Supplementary Note: Sequence Changes in a Nanobody Modelled Against the Spo0A C-Terminal Domain

Target, Spo0A C-terminal domain-containing protein from Flavonifractor plautii (possibly one domain of it): MTNFTLSPTFDAANASQKAELLLRRLGVRRNLVGFDYTVYMSVQVAANPSSLQLITKRLYRETAKQFHTTSIAVERAVRTVIGDCWKLEDHSLLDTLAGRRLTRSPSNSVFIDLVAGYLRYPLS
Starting nanobody: QVQLQESGGGLVQAGGSLRLSCAASGSIPSSFINGWYRQAPGKQRELVAVIIGENINYADSVKGRFTISRDNAKNTVYLQMDSLRPEDTAVYYCNALNLRRGFRNYWGQGTQVTVSS

Predicted starting complex, target first:
Amino acid sequence: MTNFTLSPTFDAANASQKAELLLRRLGVRRNLVGFDYTVYMSVQVAANPSSLQLITKRLYRETAKQFHTTSIAVERAVRTVIGDCWKLEDHSLLDTLAGRRLTRSPSNSVFIDLVAGYLRYPLS
Amino acid sequence: QVQLQESGGGLVQAGGSLRLSCAASGSIPSSFINGWYRQAPGKQRELVAVIIGENINYADSVKGRFTISRDNAKNTVYLQMDSLRPEDTAVYYCNALNLRRGFRNYWGQGTQVTVSS
């Protein structure tokens, strides 16, 4: 059983805009279907961090339901989003989010967690 | 275009209950995120409860006392507030967010909740 509390600075109304702006800064093409999936999942994880532990059992499935697609398609679409971030020669913004220099591209769950952590801080 | 109108606020003694309603004009598709926020005088607005798809999350300060729900047939979101405390005194705002097209935010005008000791 996992106890969790909303961050005192979390603001769900601003979280989706903050995630969209972050993904654009990371170099993600806006027309990827994974863009919207990543925003949705990151807001969910920002609101409830323990939902990340259930990524294959709940998070992909619930996202797939929301967007009328499949869990497999959601998972693949997020990998494509990460590919956009990683193909840049300079991924310094992604390193900043991670708090370290990355030597290989992050997994889906690591990436979603990084975006969700960013969302928990106040948006300027 | 979606417009939100809150109702159900008022004055209540500590330990009492209130049910807030947020009626929406127009269609609110299931892709919306629905939330209730509150703002006490001199304080920052804070998220109280949120529905994201089929999942519900609460601020720790209200968990177990407040319940958010949605009636899609009536285009209405509710906040049932039980075991109210003076600290719950605030203006309560409902919010709806559409994730699919431009992430549009919709806010109500707010309803005052005052909990007397």
């Amino acid at each position: 059983m996992t106890n969790f509390t909303l961050s005192p600075t979390f603001d769900a109304a601003n979280a989706s805009q903050k995630a969209e702006l972050l993904l654009r800064r990371l170099g993600v093409r806006r027309n990827l279907v994974g863009f919207d999936y990543t925003v949705y999942m990151s807001v969910q994880v920002a609101a409830n961090p323990s939902s990340l532990q259930l990524i294959t059992k709940r998070l992909y499935r619930e996202t797939a339901k929301q967007f009328h697609t499949t869990s497999i398609a959601v998972e693949r679409a997020v990998r494509t989003v990460i590919g956009d971030c990683w193909k840049l020669e300079d991924h310094s913004l992604l390193d900043t989010l991670a708090g370290r220099r990355l030597t290989r591209s992050p997994s889906n769950s690591v990436f979603i967690d990084l975006v969700a952590g960013y969302l928990r801080y106040p948006l300027s | 275009q979606v417009q939100l109108q809150e109702s159900g606020g008022g004055l209540v003694q500590a330990g009492g209950s209130l049910r807030l309603s947020c009626a929406a004009s127009g269609s609110i598709p299931s892709s919306f995120i629905n939330g209730w926020y509150r703002q006490a005088p001199g304080k920052q607005r804070e998220l109280v409860a949120v529905i994201i798809g089929e999942n519900i999350n609460y601020a720790d300060s209200v968990k177990g006392r407040f319940t958010i729900s949605r009636d899609n047939a009536k285009n209405t979101v509710y906040l049932q507030m039980d075991s109210l405390r003076p600290e719950d005194t605030a203006v309560y705002y409902c919010n709806a967010l559409n994730l699919r097209r431009g992430f549009r935010n919709y806010w109500g005008q707010g309803t005052q909740v005052t909990v007397s000791s």

Spo0A is the master regulator of sporulation in spore-forming bacteria, and its C-terminal domain binds DNA. Structures and binding changes alike were predicted by a computational model; none was observed in an experiment. Residues are numbered sequentially along each chain shown, so nanobody positions may differ from antibody numbering schemes.

The modelled site combined a loop of the target, including Leu6, Phe10 and Asp11, with helical residues running from Ala12 through Glu20, Val39, Tyr40 and Gln44 to Glu62 and Phe67. It therefore offered greasy patches, acidic groups and polar side chains close together. In the starting nanobody, framework residues Tyr37 and Arg45 engaged target Asp11, the CDR2 lay over Tyr40 and Gln44, and the CDR3 placed Phe103 against Glu20, Arg30 and Val39. Each mutant below was compared with the reference, meaning the best design up to that point.

1. The first mutant carried N57R in CDR2 and R100P in CDR3. Asn57 had packed against target Leu6, while Arg100 had lain on Phe67 and hydrogen-bonded to His68. The mutant came out behind in the prediction, by a plain margin, and the starting design stayed the reference. The model gave no trustworthy placement, so no new contacts could be read. One possible reason is that a long, charged arginine at position 57 suited greasy Leu6 poorly.

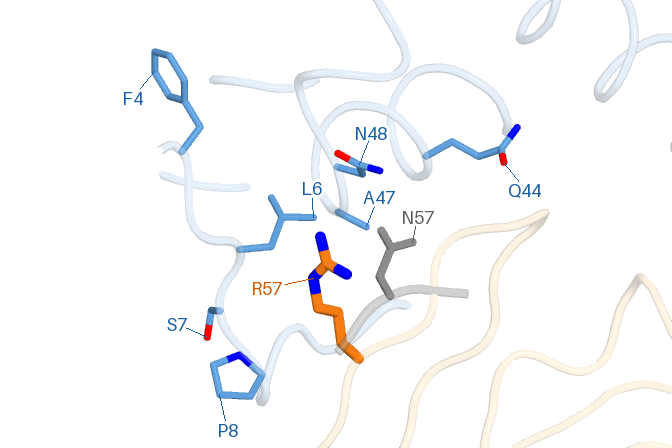
Close-up of N57R, with the old side chain in gray, the new one in orange and target residues, including Leu6, Ala47 and Asn48, in blue. Only one of the repeated predictions is pictured each time, with dashes for its possible hydrogen bonds; a bond that most other predictions lack is treated as absent in the text.

2. The next mutant combined N57V in CDR2 with L97V in CDR3. Asn57 again started from its packing on target Leu6; Leu97 made only marginal contact with Ala12, Ala13 and Ser16. The mutant came out far ahead in the prediction and became the reference. Val57 packed on both Leu6 and Ala47, and the neighboring Asn55 gained a hydrogen bond to Asn48, although the Arg45 salt bridge with Asp11 was lost. Nonpolar valine probably matched the greasy surface at position 57 better than asparagine, but the share owed to L97V was not separated.

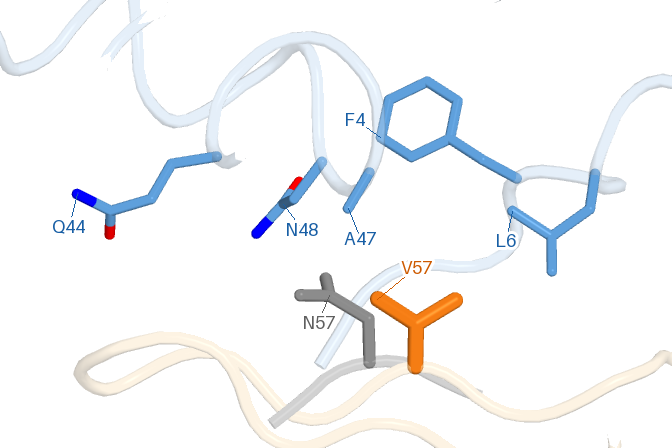
Close-up of N57V with target residues including Leu6, Gln44 and Ala47.

3. Two CDR2 substitutions, I52T and N55T, were then made together. In the reference, Ile52 packed on target Tyr40, Val43 and Gln44, and Asn55 hydrogen-bonded to Gln44, Asn48 and Ser51. This mutant came out far behind in the prediction, leaving the reference unchanged. Its pose was too uncertain to interpret. Threonine is smaller and more polar than isoleucine, which may have weakened the packing at position 52; the pair does not show which substitution mattered more.

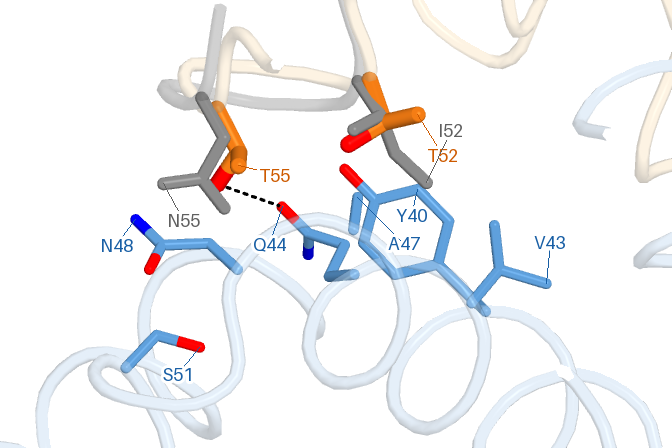
Close-up of I52T and N55T with target residues including Tyr40, Val43, Gln44 and Asn48.

4. In CDR3, R100Y was paired with F103L. Arg100 had packed on target His68, and Phe103 on Ser16, Asp36 and Val39. In the prediction the mutant came out behind by a large margin, and the reference was kept. Tyr100 found no lasting partner on the target. Leu103 still packed, but on Ser16, Gln17 and Glu20, no longer reaching Asp36 or Val39. The loss of the aromatic ring at position 103 may have contributed, though R100Y was changed at the same time.

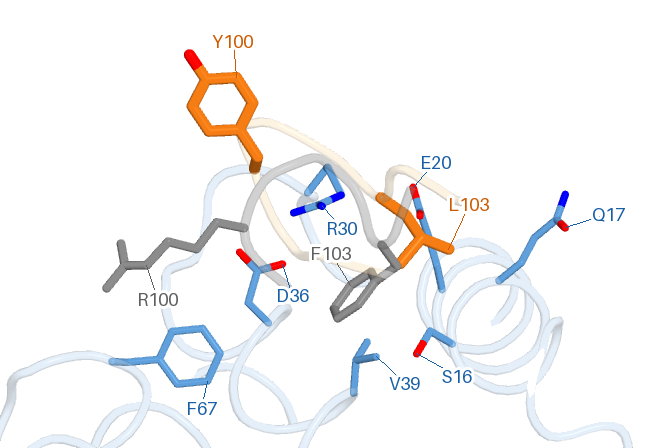
Close-up of R100Y and F103L with target residues including Ser16, Glu20, Asp36 and Val39.

5. A single CDR3 substitution, F103R, came next, replacing the same phenylalanine that packed on target Ser16, Asp36 and Val39. The mutant came out far behind in the prediction, and the reference did not change. Arg103 held no stable contact with the target, and Asn55 no longer packed on Asn48. Because this substitution was made alone, the loss can be assigned to it. Arginine lacks the nonpolar aromatic ring of phenylalanine, the likeliest reason for the lost packing.

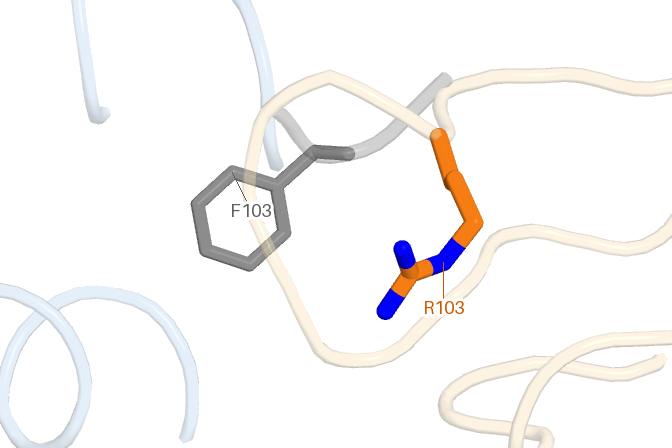
Close-up of F103R, with the earlier binder laid onto the new pose and no target residue close enough to be drawn.

6. I33S in CDR1 was joined to G102L in CDR3. Ile33 made slight contact with target Ser16 and Val43, and Gly102 grazed Glu20 and Arg30. Again the mutant came out far behind in the prediction, so the reference remained in place. No dependable pose emerged from which to judge either new side chain. Serine gives up the nonpolar bulk of isoleucine, which may have mattered at position 33, but the effect of G102L cannot be told apart.

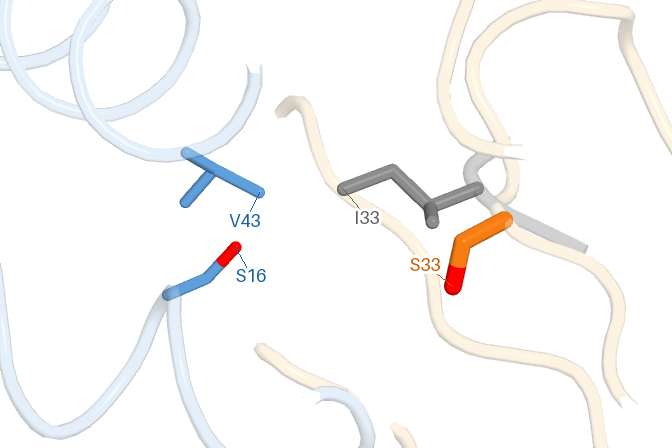
Close-up of I33S with target residues Ser16 and Val43.

7. The substitutions G53F and N55D both fell in CDR2. Gly53 formed a hydrogen bond through its own backbone to target Tyr40, while Asn55 supplied its side-chain hydrogen bonds to Gln44, Asn48 and Ser51. The outcome was a mutant far behind in the prediction, and the reference was retained. The model could not place it with confidence. Phenylalanine is far bulkier than glycine and may not have fitted so near the target, although N55D could also have done harm.

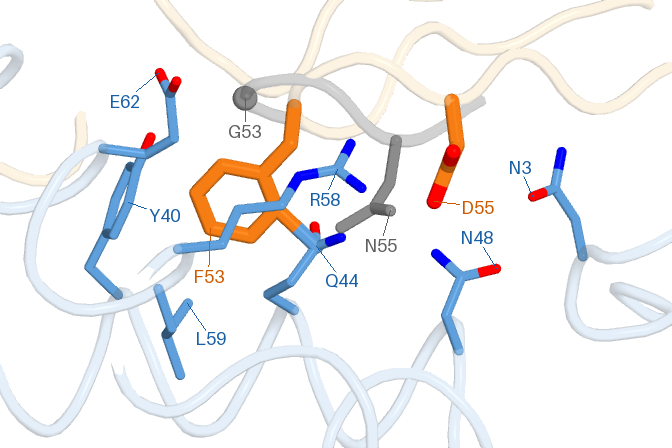
Close-up of G53F and N55D with target residues including Tyr40, Gln44, Asn48 and Glu62.

8. At the tip of CDR1, S30G and S31V were introduced together. Ser30 brushed target Gln66, and Ser31 made a backbone hydrogen bond to the same residue. The mutant came out level with the reference in the prediction and was not carried forward. Gly30 had no lasting contact, whereas Val31 packed on Gln66. One modest contact with Gln66 had perhaps been exchanged for another.

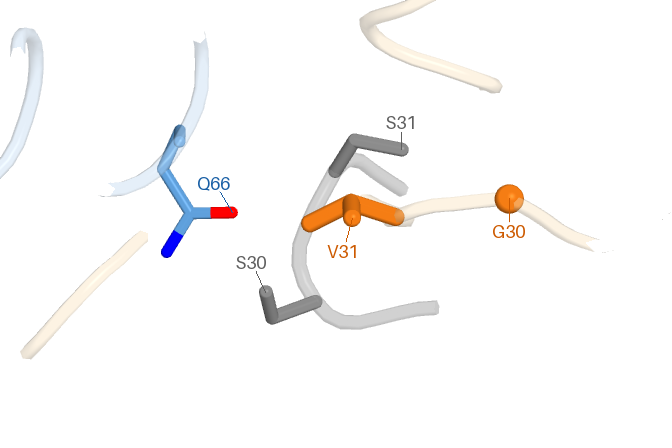
Close-up of S30G and S31V with target residue Gln66.

9. N55H in CDR2 was combined with V97M in CDR3. Asn55 had its hydrogen bonds to target Gln44, Asn48 and Ser51; Val97 lay only lightly against Ala13 and Ser16. This pairing came out far behind in the prediction, and the reference stood. No new contact could be assigned with any assurance. Histidine is bulkier than asparagine and has no amide group, so it may not have reproduced that polar network, but the possible cost of V97M was not isolated.

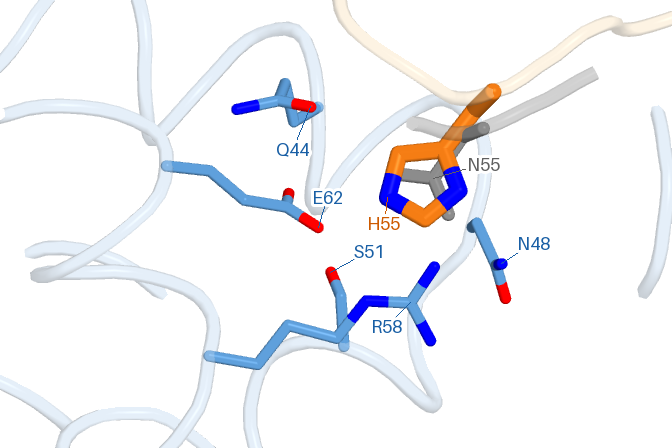
Close-up of N55H with target residues including Gln44, Asn48 and Ser51.

10. Y58W was a lone substitution at the end of CDR2, where Tyr58 had no lasting contact with the target. In the prediction the mutant came out about even with the reference, which was kept. Trp58 was equally without a stable partner, and the contacts of Asn55 with target Asn48 disappeared. Exchanging one large aromatic residue for another away from the main contacts would be expected to change little.

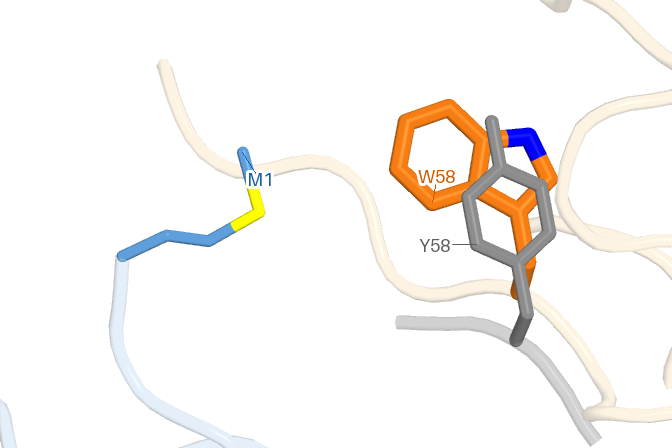
Close-up of Y58W with target residue Met1.

11. Two CDR3 positions were altered by N95S and L99R. Asn95 packed on target Ala13, and Leu99 on Tyr40. The mutant came out far behind in the prediction, with no change of reference. Its placement was not reliable enough to describe new contacts. Putting a charged arginine where nonpolar leucine had met an aromatic ring is a plausible cause, but N95S was present too.

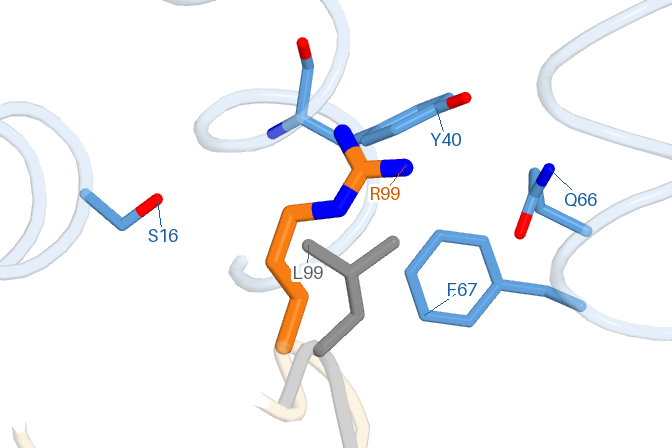
Close-up of L99R, with the mutant laid onto the earlier design's pose and target residues including Tyr40, Gln66 and Phe67.

12. N95Q was tested by itself in CDR3, starting from the asparagine that packed on target Ala13. This mutant came out clearly ahead in the prediction and was carried forward as the new reference. Gln95 kept the packing and added a hydrogen bond from its side chain to the backbone of Ala13; Phe32 also came to pack on Tyr40. Glutamine keeps the amide of asparagine on a longer side chain, and that extra reach probably allowed the added bond.

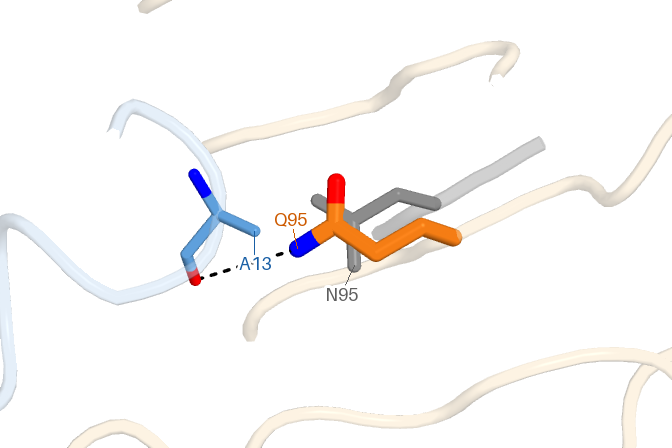
Close-up of N95Q with target residue Ala13.

13. F32K in CDR1 accompanied E54R in CDR2. Phe32 packed on target Tyr40 and Val43, while Glu54 packed on Glu62 and made a backbone hydrogen bond to Gln44. The mutant came out behind in the prediction by a plain margin, and the reference held. Lys32 kept only Tyr40, and Arg54 still packed on Glu62 but sat near the like charge of Lys65. That repulsion may have counted against E54R, though F32K could have contributed.

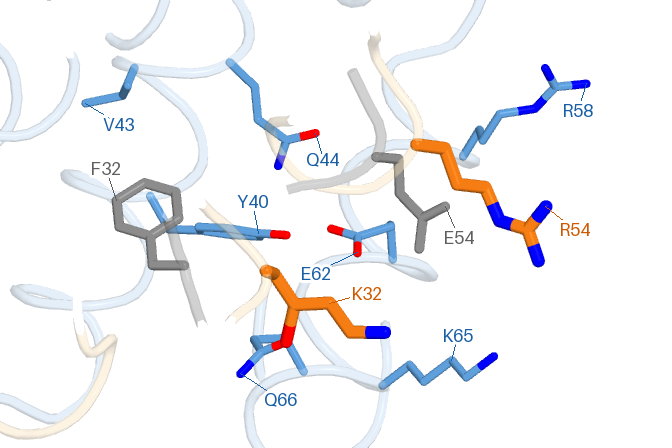
Close-up of F32K and E54R with target residues including Tyr40, Val43, Glu62 and Lys65.

14. The CDR2 pair N55E and I56V followed. Asn55 hydrogen-bonded to target Gln44 and Asn48, and Ile56 packed on Met1. The result came out behind in the prediction, plainly but not drastically, and the reference was unchanged. Glu55 formed a salt bridge with Arg58 and kept a hydrogen bond to Asn48, while Val56 lost Met1 and the whole pose shifted. The contacts do not settle why the mutant fell behind despite its new salt bridge.

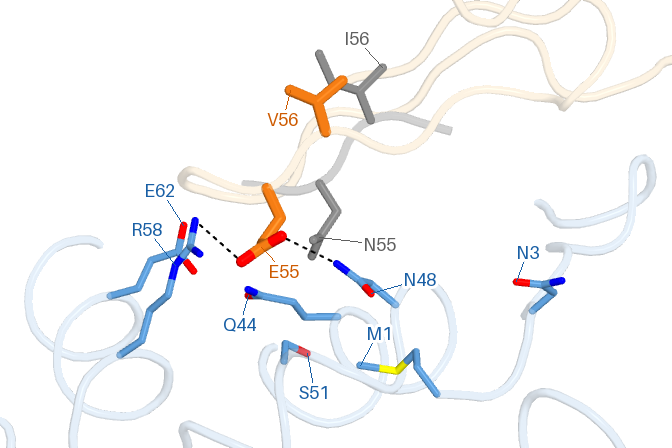
Close-up of N55E and I56V with target residues including Met1, Gln44, Asn48 and Arg58.

15. S31E in CDR1 and E54N in CDR2 were made together. Ser31 had no lasting contact in this reference; Glu54 packed on target Glu62 and hydrogen-bonded through its backbone to Gln44. The mutant came out far behind in the prediction and was set aside. Glu31 formed a backbone hydrogen bond to Gln66, but Asn54 only skimmed Glu62, and the pose moved. Asparagine is shorter than glutamate and uncharged, which may explain the weaker contact at position 54; the part played by S31E is unknown.

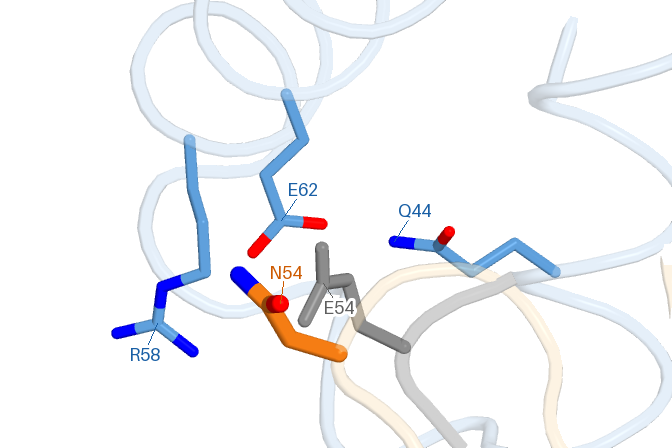
Close-up of E54N with target residues Gln44, Arg58 and Glu62.

16. F103Y and N105Q were both placed in CDR3. Phe103 packed on target Ser16, Asp36 and Val39, and Asn105 hydrogen-bonded to Asn14 and to the backbone of Ala13. The mutant came out ahead in the prediction by a plain margin and became the reference. Tyr103 retained those packing contacts, added Glu20 and formed a hydrogen bond to Asp36; Gln105 packed on Ala13 instead of hydrogen-bonding. Tyrosine keeps the aromatic ring and adds a hydroxyl, a likely benefit beside Asp36, although N105Q and a shift in pose came with it.

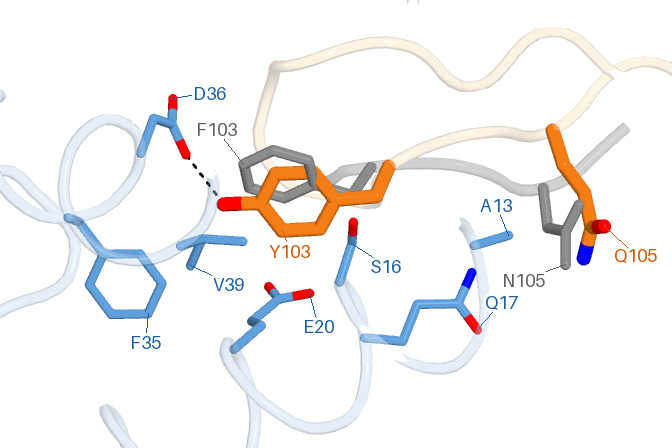
Close-up of F103Y and N105Q with target residues including Ala13, Glu20, Asp36 and Val39.

17. F32V in CDR1 was paired with G102T in CDR3. Phe32 had no lasting contact in this reference, and Gly102 only grazed target Gln17 and Glu20. The mutant came out ahead in the prediction, again plainly, and replaced the reference. Val32 still had no stable partner, and Thr102 touched Gln17 only lightly. These contacts do not explain the gain, nor can it be divided between the two substitutions.

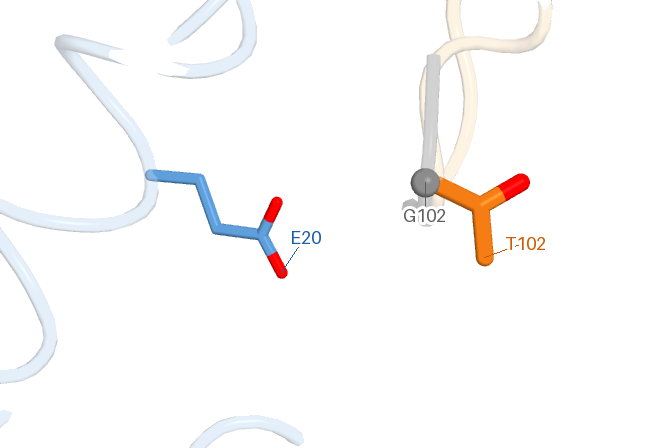
Close-up of G102T with target residue Glu20.

This last mutant was the best design overall, and it came out far ahead of the starting nanobody in the prediction. It carried F32V, N57V, N95Q, L97V, G102T, F103Y and N105Q.

Final nanobody: QVQLQESGGGLVQAGGSLRLSCAASGSIPSSVINGWYRQAPGKQRELVAVIIGENIVYADSVKGRFTISRDNAKNTVYLQMDSLRPEDTAVYYCQAVNLRRTYRQYWGQGTQVTVSS

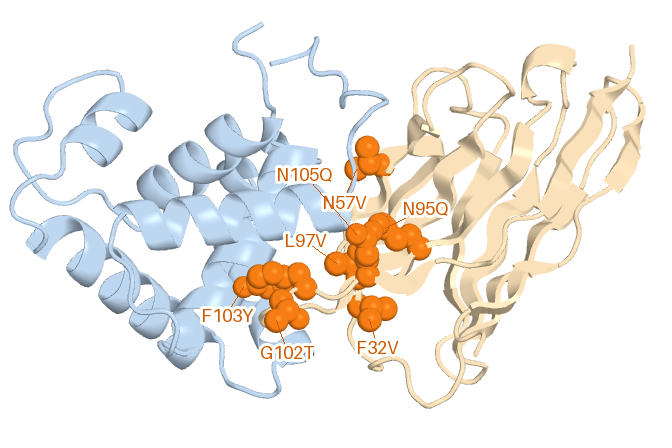
The whole final complex, with the target in pale blue, the binder in pale orange and the side chains that differ from the start as orange spheres.

Taken together, the predictions favored a binder that set nonpolar side chains on the target's greasy patches and polar ones beside its hydrogen-bonding groups. In CDR2, position 57 favored valine against target Leu6 and Ala47, and position 52 appeared to need isoleucine against Tyr40, Val43 and Gln44. Position 55 favored asparagine, which faced Gln44 and Asn48: threonine, aspartate, histidine and glutamate all came out behind, though always alongside another substitution. Glycine at 53 and glutamate at 54 were likewise the best residues tried, with the same reservation.

In CDR3, position 103 called for an aromatic side chain near Ser16, Glu20, Asp36 and Val39. Arginine failed there on its own in the prediction, leucine fell behind in a pair, and tyrosine, also in a pair, was part of a gain. Glutamine at 95 had the clearest support, since it was tested alone; in the final model its hydrogen bond went to Asp11. Leucine at 99 suited Tyr40, Gln66 and Phe67, and arginine at 100, which packed on Phe67, was not improved by proline or tyrosine in the pairs tried. In the framework, Arg45 formed a salt bridge with Asp11 in the final model, a sensible contact to keep, although it was never varied.

The predictions advised against charge at positions 57 and 99, where the target surface is largely nonpolar or aromatic, and against positive charge at position 54 near Lys65. Serine at 30 and 31 and tyrosine at 58 tolerated the uncharged replacements tried, so those positions offered little to gain. The benefits seen with valine at 32 and threonine at 102 remain unexplained and are best treated as provisional.